Editing a nanobody against a Streptomyces DUF2867 protein

The target is a DUF2867 domain-containing protein from Streptomyces.

Target sequence: MDATEIPTLPFIDEHTTTVEANAAAVWRELDALMHGARGFRVAVSTPGHELALVGHHPFSTYALIFHLDEATSGHTRLTAQTRARFPGRAGTLYRRLVIGTGGHALVVRHMLRRVRKRAPQGRGELRDQPPPTCRQSTT

Starting nanobody, numbered sequentially rather than by an antibody scheme: QVQLVESGGGLVQPGGSLRLSCAASRSISSIIAVGWYRQAPGKERESVASHLIGGVTIYADSVKGRFTISRDNAKNTVYLQMNSLKPEDTAVYYCTTFFMVLDFTSWGQGTQVTVSS

The two are predicted to dock like this:
């Protein structure tokens, strides 16, 4: 699925959280959280701004789109939008079981909460470089 | 999160049968959907069979009538019964769950099925 085809998928839901960290820190945590997740491919990657993932399985063709907006310094609004199609009768039933029960929304909100909790831990910390602390001014 | 371990593969002659098993680390009775994928050398991984809670199944056209997916909630196990095996069924077979709209499950090591004279 090409990134330009994402808008053709039906809108499912959208969840937003505010993270007490700058967009770069939020991006690093989001990228780490989504790294290695199976079943999707990166369709858009604009560090600090947008990460869009696409994929499919027998019950759905889908996109998960993250937008980052640092409207206030040190505070980033992180939005996760889901778009998906559910083919056939099996897809329709799957949608009811996943979306209709609220299960999908809980998982997405859990992912956002993990980013919200973890990104500030990296904020402004220079990097705990491990170590060779003896030389820090190289940055 | 559920860990899945595949087993039951092997070498079999064309026309033979095998039953693959997928053992889950926790109860599968509430897992909405489970499935089997396969990957032959040099090819992309493809869906083979899927089982939705409530009994709805989906099969790839190439295996309809020959393969049957089932789950045994008491044993926390998903099965793939493969009959009338053909050389083109040769692949590593993987089981997975479908937790959300998105596929977040990790692939296991899989189990090799080889159909050869």

Nothing here is measured at the bench; every structure and every effect on binding is a computed prediction.

The first variant changes Ser50 to Asn and Phe99 to Asn, and it seems to diminish predicted affinity relative to the reference, meaning the best design so far, here the starting one. In the reference, Ser50 in CDR2 rests against the target's Pro58 and Phe59, and Phe99 in CDR3 touches the target's Val107. The variant cannot be placed reliably on the target, so its contacts are unknown. Polar amides may be poor partners for these nonpolar residues. Neither edit is kept.

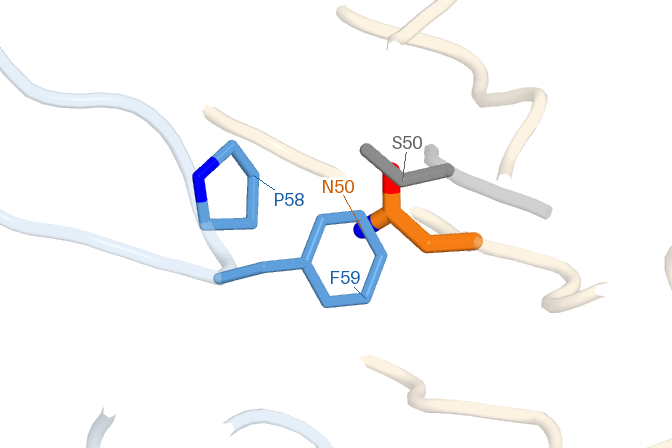
Ser50 to Asn beside target Pro58 and Phe59, with the old side chain in gray, the new one in orange and target residues in blue. Dashes in these pictures mark polar contacts in a single prediction; the text follows the consensus of the predictions, so the two can differ.

Ala33 to Leu with Ser106 to Trp, set against the reference, is computed to be far worse. Ala33 in CDR1 sits against the target's Phe59 and Tyr94, while Ser106 in CDR3 only grazes the target's Arg38. Again there is no trustworthy bound structure. Both edits add bulk, so crowding is a reasonable guess, and the starting design stays.

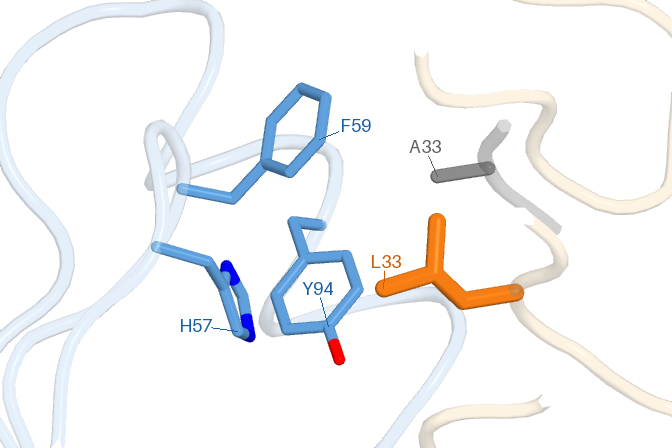
Ala33 to Leu, with target His57, Phe59 and Tyr94.

If the binder takes Leu52 to Met and Leu102 to Phe, its complex is predicted to form far more readily. Leu102 in CDR3 has no stable partner, whereas Phe102 reaches the target's Phe40, Tyr62, Leu64, Thr82 and His104. In CDR2, Met52 keeps the target's Phe59, Leu93 and Tyr94 and trades Leu97 for Ala90. Binder Val101 gains a backbone hydrogen bond to target Ser60, while binder Phe98 loses one to target Tyr94. An aromatic ring filling a largely hydrophobic pocket is the likeliest explanation, although the edits are not tested separately. This variant becomes the reference.

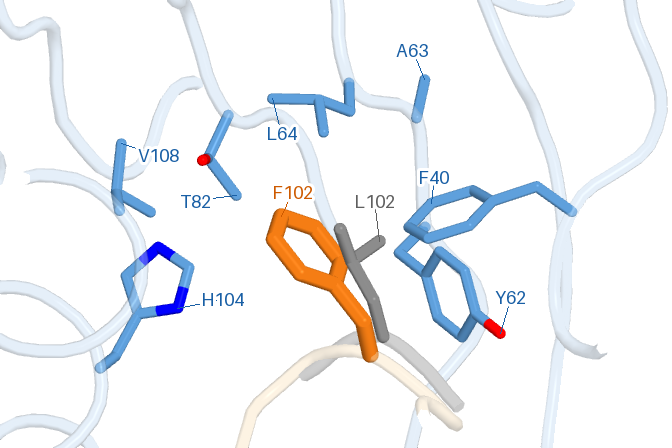
Leu102 to Phe among target Phe40, Tyr62, Leu64, Thr82 and His104.

Under evaluation next are Ile32 to Ser, Asp103 to Asn and Phe104 to Leu, and the result is a looser predicted binder than the reference. Ser32 in CDR1 still meets the target's Tyr94 and Leu97. In CDR3, Asn103 preserves the contacts with target His57 and Tyr62, and Leu104 touches target Met111 as well as Phe40. These contacts do not explain the decline well, though serine offers less nonpolar surface than isoleucine. The edits are dropped.

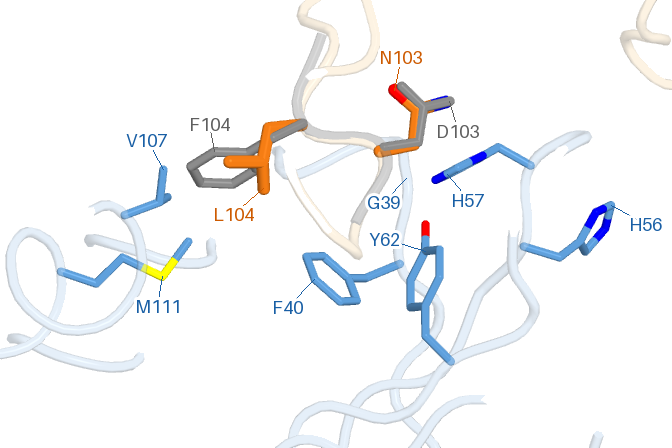
Asp103 to Asn and Phe104 to Leu, with target Phe40, His57, Tyr62 and Met111.

When Ser50 to Asn and Asp103 to Gly are applied, binding is expected to weaken greatly. Asn50 stays against the target's Pro58 and Phe59. Gly103 keeps the backbone hydrogen bond to target Tyr62 but has no side chain to lay against His57, and binder Val101 loses its bond to target Ser60. Glycine may loosen the loop here, but Asn50 also appears in the first variant and could share the blame. The reference stands.

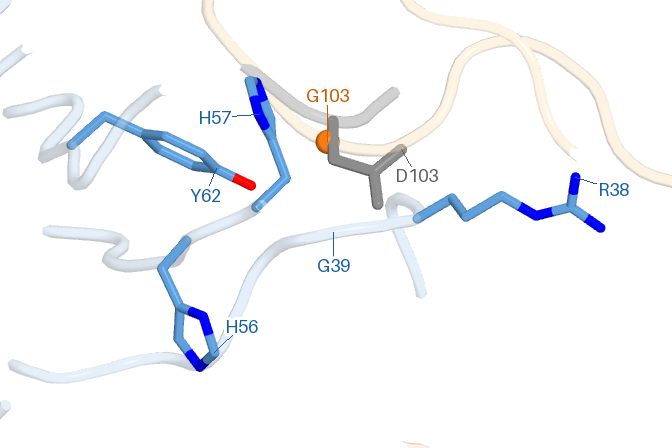
Asp103 to Gly near target Gly39, His57 and Tyr62.

Together, Phe99 to Leu, Met100 to Gly and Asp103 to Leu seem to enhance modelled affinity. Leu99 gives up a backbone hydrogen bond to target Tyr94 and takes over the contact with target Val107 from Met100. Gly100 retains its own backbone bond to target Tyr94 but not the one to His57. Leu103 adds target Gly39 to His57 and Tyr62. Nearby, binder Val101 gains a backbone bond to target His104, and Phe102 reaches target Met111, suggesting that CDR3 settles more snugly as a whole. All three edits enter the reference.

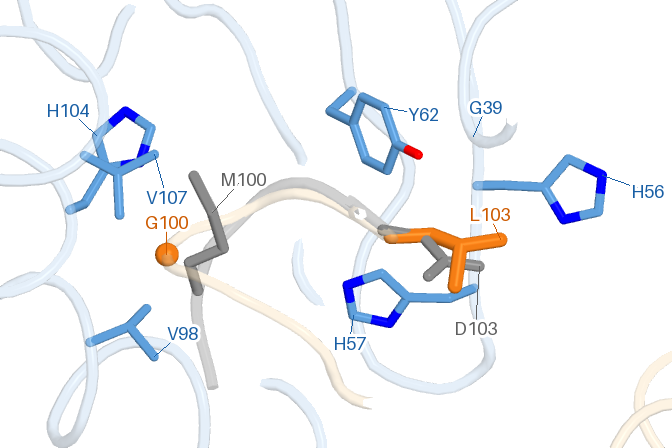
Asp103 to Leu and Met100 to Gly, with target Gly39, His57, Tyr62, His104 and Val107.

For Phe98 to Leu with Thr105 to Leu, both in CDR3, the prediction against the reference is far worse. Leu98 still touches the target's His57 and Phe59 and adds Tyr94. Thr105 makes a backbone-to-backbone hydrogen bond with target Arg38, whereas Leu105 merely leans on that residue. Binder Val101 also loses its bond to target Ser60. The cost could come from the missing ring or from disturbed backbone pairing, and neither edit is retained.

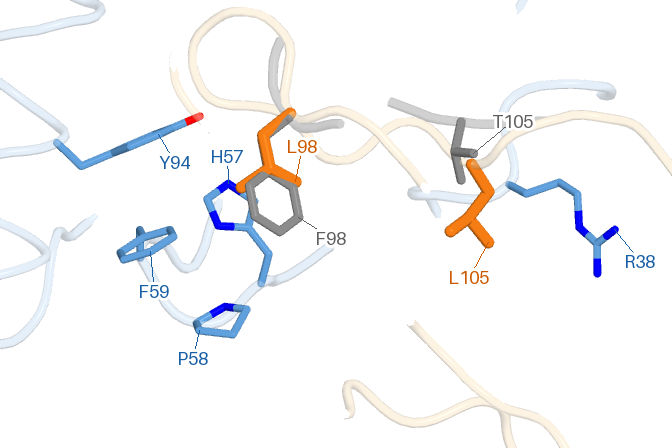
Phe98 to Leu and Thr105 to Leu, with target Arg38, His57, Phe59 and Tyr94.

If the binder undergoes Ala33 to Gly and Phe98 to Tyr, the complex is predicted to form more readily. Gly33 withdraws from target Phe59 and only brushes Tyr94, while Tyr98 keeps the ring's contacts with target His57 and Phe59. Framework Arg45 of the binder is no longer close to the target's Arg38, which may relieve repulsion between positive charges. The contacts at the edited positions do not themselves explain the gain. Both edits are carried forward.

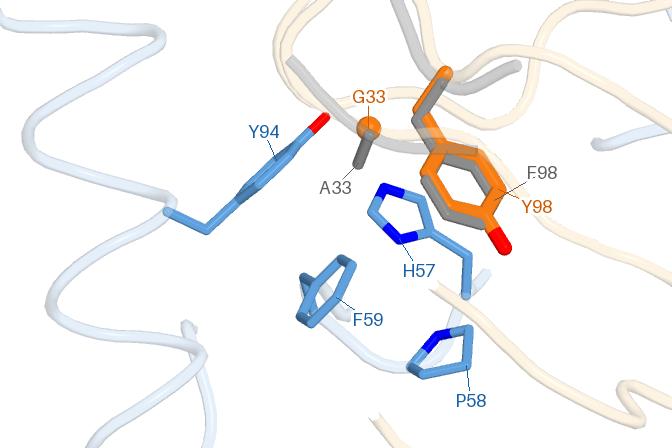
Phe98 to Tyr and Ala33 to Gly, with target His57, Pro58, Phe59 and Tyr94.

The next test is Tyr98 to Phe with Phe102 to Pro, and it yields a far looser binder in the prediction. Phe98 adds target Pro58 and Tyr94 to its partners. Phe102 in the reference spans the target's Phe40, Tyr62, Leu64, Thr82, His104, Val108 and Met111, of which proline retains only Phe40 and Tyr62. Proline probably leaves much of the pocket empty and constrains the loop, though undoing Tyr98 may cost something too. The variant is discarded.

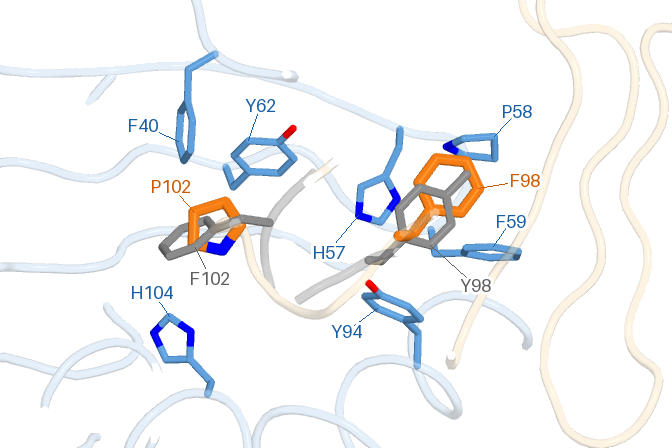
Phe102 to Pro and Tyr98 to Phe, with target Phe40, His57, Phe59, Tyr62 and Tyr94.

With Met52 to Tyr and Leu99 to Trp applied, the modelled hold on the target weakens sharply. Met52 lies along the target's Phe59, Ala90, Leu93, Tyr94 and Leu97, but Tyr52 meets only Phe59 and Tyr94. Binder Ile32 also loses target Tyr94 and Leu97. Trp99 finds nothing beyond target Val107, which leucine already reaches. A rigid ring at position 52 may follow this helical surface less well than flexible methionine. The reference is unchanged.

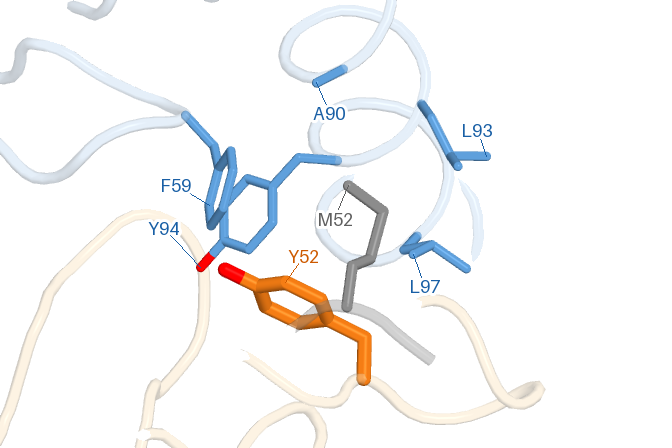
Met52 to Tyr beside target Phe59, Ala90, Leu93, Tyr94 and Leu97.

Gly100 to Ile with Phe102 to Thr appears to reduce predicted affinity by a wide margin. Ile100 touches the target's Val98, His104 and Val107 but lacks glycine's backbone bond to Tyr94. Small, polar Thr102 only skims the target's Arg38, Phe40 and Tyr62, and binder Val101 loses its backbone bond to target His57. The added packing apparently cannot make up for a vacated pocket and lost hydrogen bonds, and both edits are dropped.

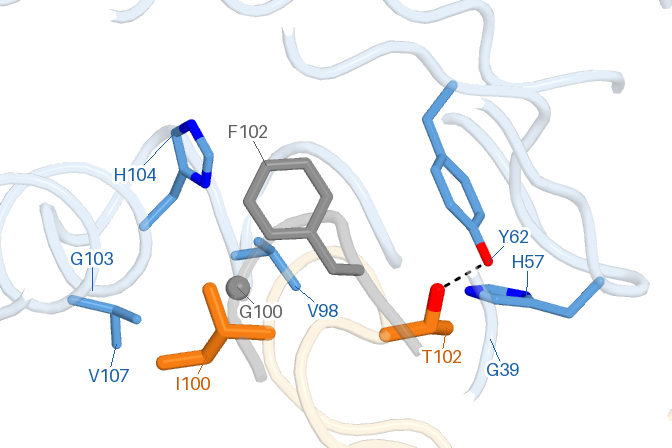
Phe102 to Thr and Gly100 to Ile, with target Tyr62, Val98, His104 and Val107.

Leu103 to Trp plus Phe104 to Pro, compared with the reference, comes out far worse in the computation. Trp103 holds on to target His57 and Tyr62 but loses Gly39. Phe104 covers the target's Met34, Ala37, Phe40 and Met111, whereas Pro104 makes no lasting contact. Uncovering that hydrophobic patch is a plausible cause, as is a loop reshaped by proline next to a bulky tryptophan. Neither edit is kept.

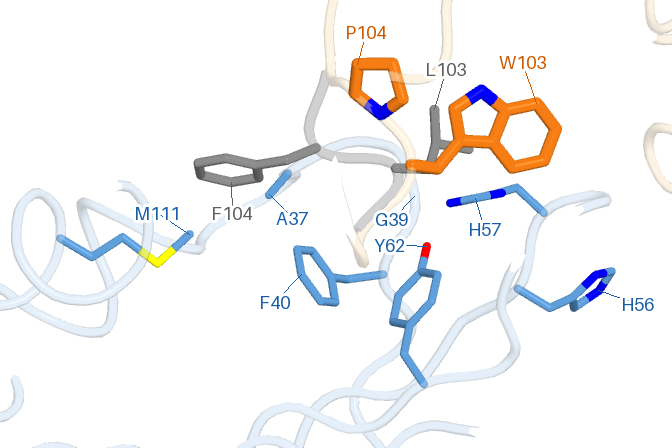
Leu103 to Trp and Phe104 to Pro, with target Ala37, Phe40, His57, Tyr62 and Met111.

If the binder receives Ile32 to Tyr, Phe104 to Tyr and Ser106 to Met, its complex is expected to form less readily. Tyr32 keeps the target's Leu97 and Val98, exchanges target Tyr94 for target Gly103, and hydrogen bonds to target Thr101. Tyr104 retains only target Ala37, perhaps because its hydroxyl suits the nonpolar patch poorly. Met106 loses serine's hydrogen bond to the backbone of target Gly36. The new bond does not seem to offset these losses, and the reference stays.

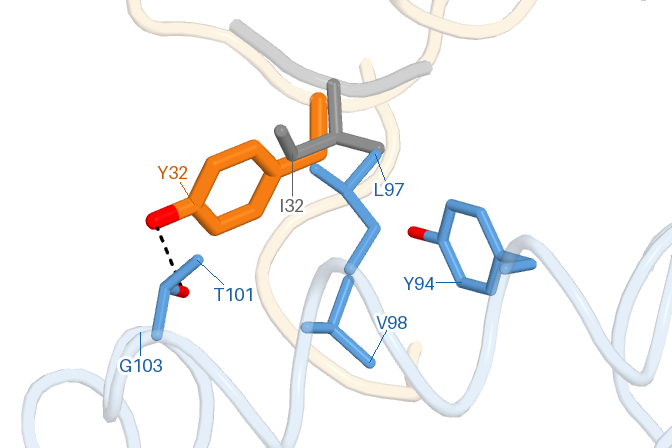
Ile32 to Tyr, with target Tyr94, Leu97, Val98, Thr101 and Gly103.

Now it is His51 to Ala with Phe104 to Ile being evaluated, and the variant is predicted to bind about as tightly as the reference. Position 51 in CDR2 hardly reaches target Phe59 with either side chain. Ile104 keeps target Phe40 while giving up Met34, Ala37 and Met111. This suggests that position 104 can do without a ring, unless the alanine is compensating. With no clear gain, the edits are not adopted.

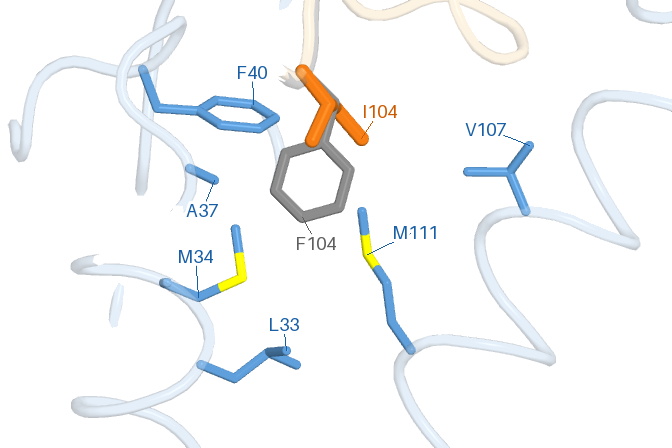
Phe104 to Ile, with target Met34, Ala37, Phe40 and Met111.

When Phe102 to Leu and Leu103 to Met are introduced, binding is predicted to weaken. Leu102 reaches the target's Phe40, Tyr62 and His104 but no longer Leu64, Thr82, Val108 or Met111. Met103 keeps target Gly39 and the backbone bond to Tyr62 while losing His57. Hydrophobicity alone may be insufficient at position 102, where a larger, flat ring fills more space. The variant is set aside.

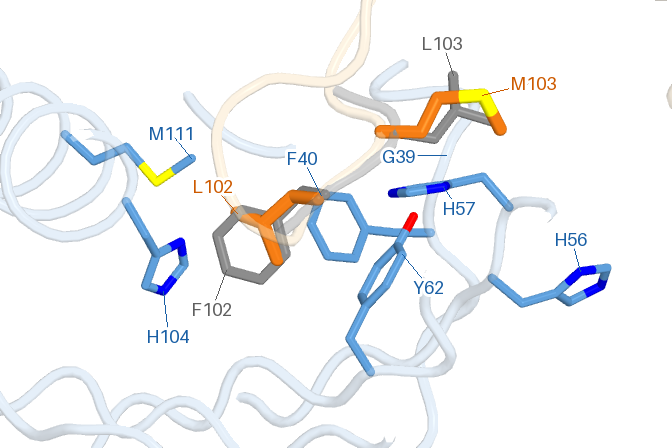
Phe102 to Leu and Leu103 to Met, with target Gly39, Phe40, His57, Tyr62 and His104.

Ile32 to Asp with Val101 to Trp seems to diminish computed affinity severely. In the reference, Ile32 lies on the target's Tyr94, Leu97 and Val98. Val101 nestles among the target's Tyr62, Thr82, Phe86 and His104, with backbone bonds to His57, Ser60 and His104. The variant has no dependable placement, so one can only infer that a charge suits the first site poorly or that tryptophan overfills the second. The edits are not kept.

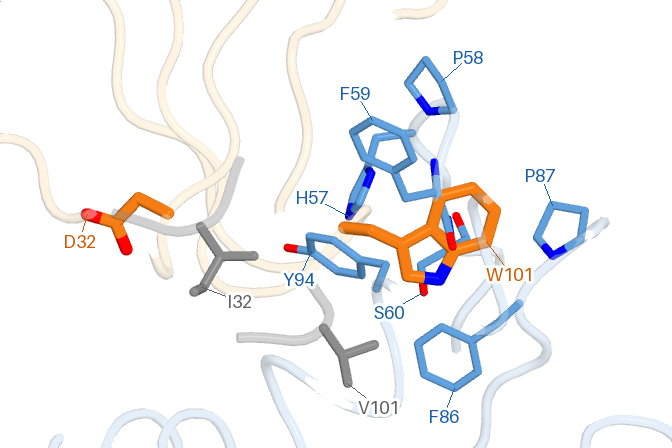
Val101 to Trp and Ile32 to Asp, laid onto the reference's pose, with target His57, Phe59, Ser60, Phe86 and Tyr94.

The best design overall therefore carries Ala33 to Gly, Leu52 to Met, Phe98 to Tyr, Phe99 to Leu, Met100 to Gly, Leu102 to Phe and Asp103 to Leu. It is predicted to be far better than the starting nanobody, and its interface is modelled with confidence.

Final sequence: QVQLVESGGGLVQPGGSLRLSCAASRSISSIIGVGWYRQAPGKERESVASHMIGGVTIYADSVKGRFTISRDNAKNTVYLQMNSLKPEDTAVYYCTTYLGVFLFTSWGQGTQVTVSS

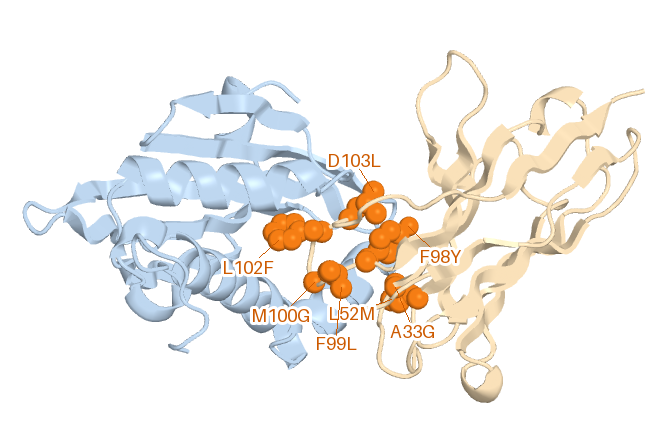
The final complex, with the target in pale blue, the binder in pale orange and the side chains that differ from the start as orange spheres.

The predictions favor a binder whose CDR3 combines hydrophobic packing with backbone hydrogen bonds. The clearest preference is for Phe102 in the pocket around the target's Phe40, Tyr62 and Leu64, since every variant replacing it fares worse, though always alongside another edit. Around it they favor leucines at 99 and 103, glycine at 100, a compact valine at 101, and a nonpolar Phe or Ile at 104. This stretch, together with Thr105, presents its backbone to the target's Arg38, His57, Ser60, Tyr62, Tyr94 and His104.

Against the target's Phe59 and the helix bearing Tyr94, the predictions favor a binder with aromatic Tyr98 paired with Gly33, a flexible Met52, a nonpolar Ile32 and a small Ser50. With the caution that these edits come in combination, they argue against proline at 102 or 104, small or polar residues at 102, polar or charged ones at 32, asparagine at 50, added bulk at 33, 52 or 101, and changes that sacrifice the backbone hydrogen bonds of Val101 or Thr105.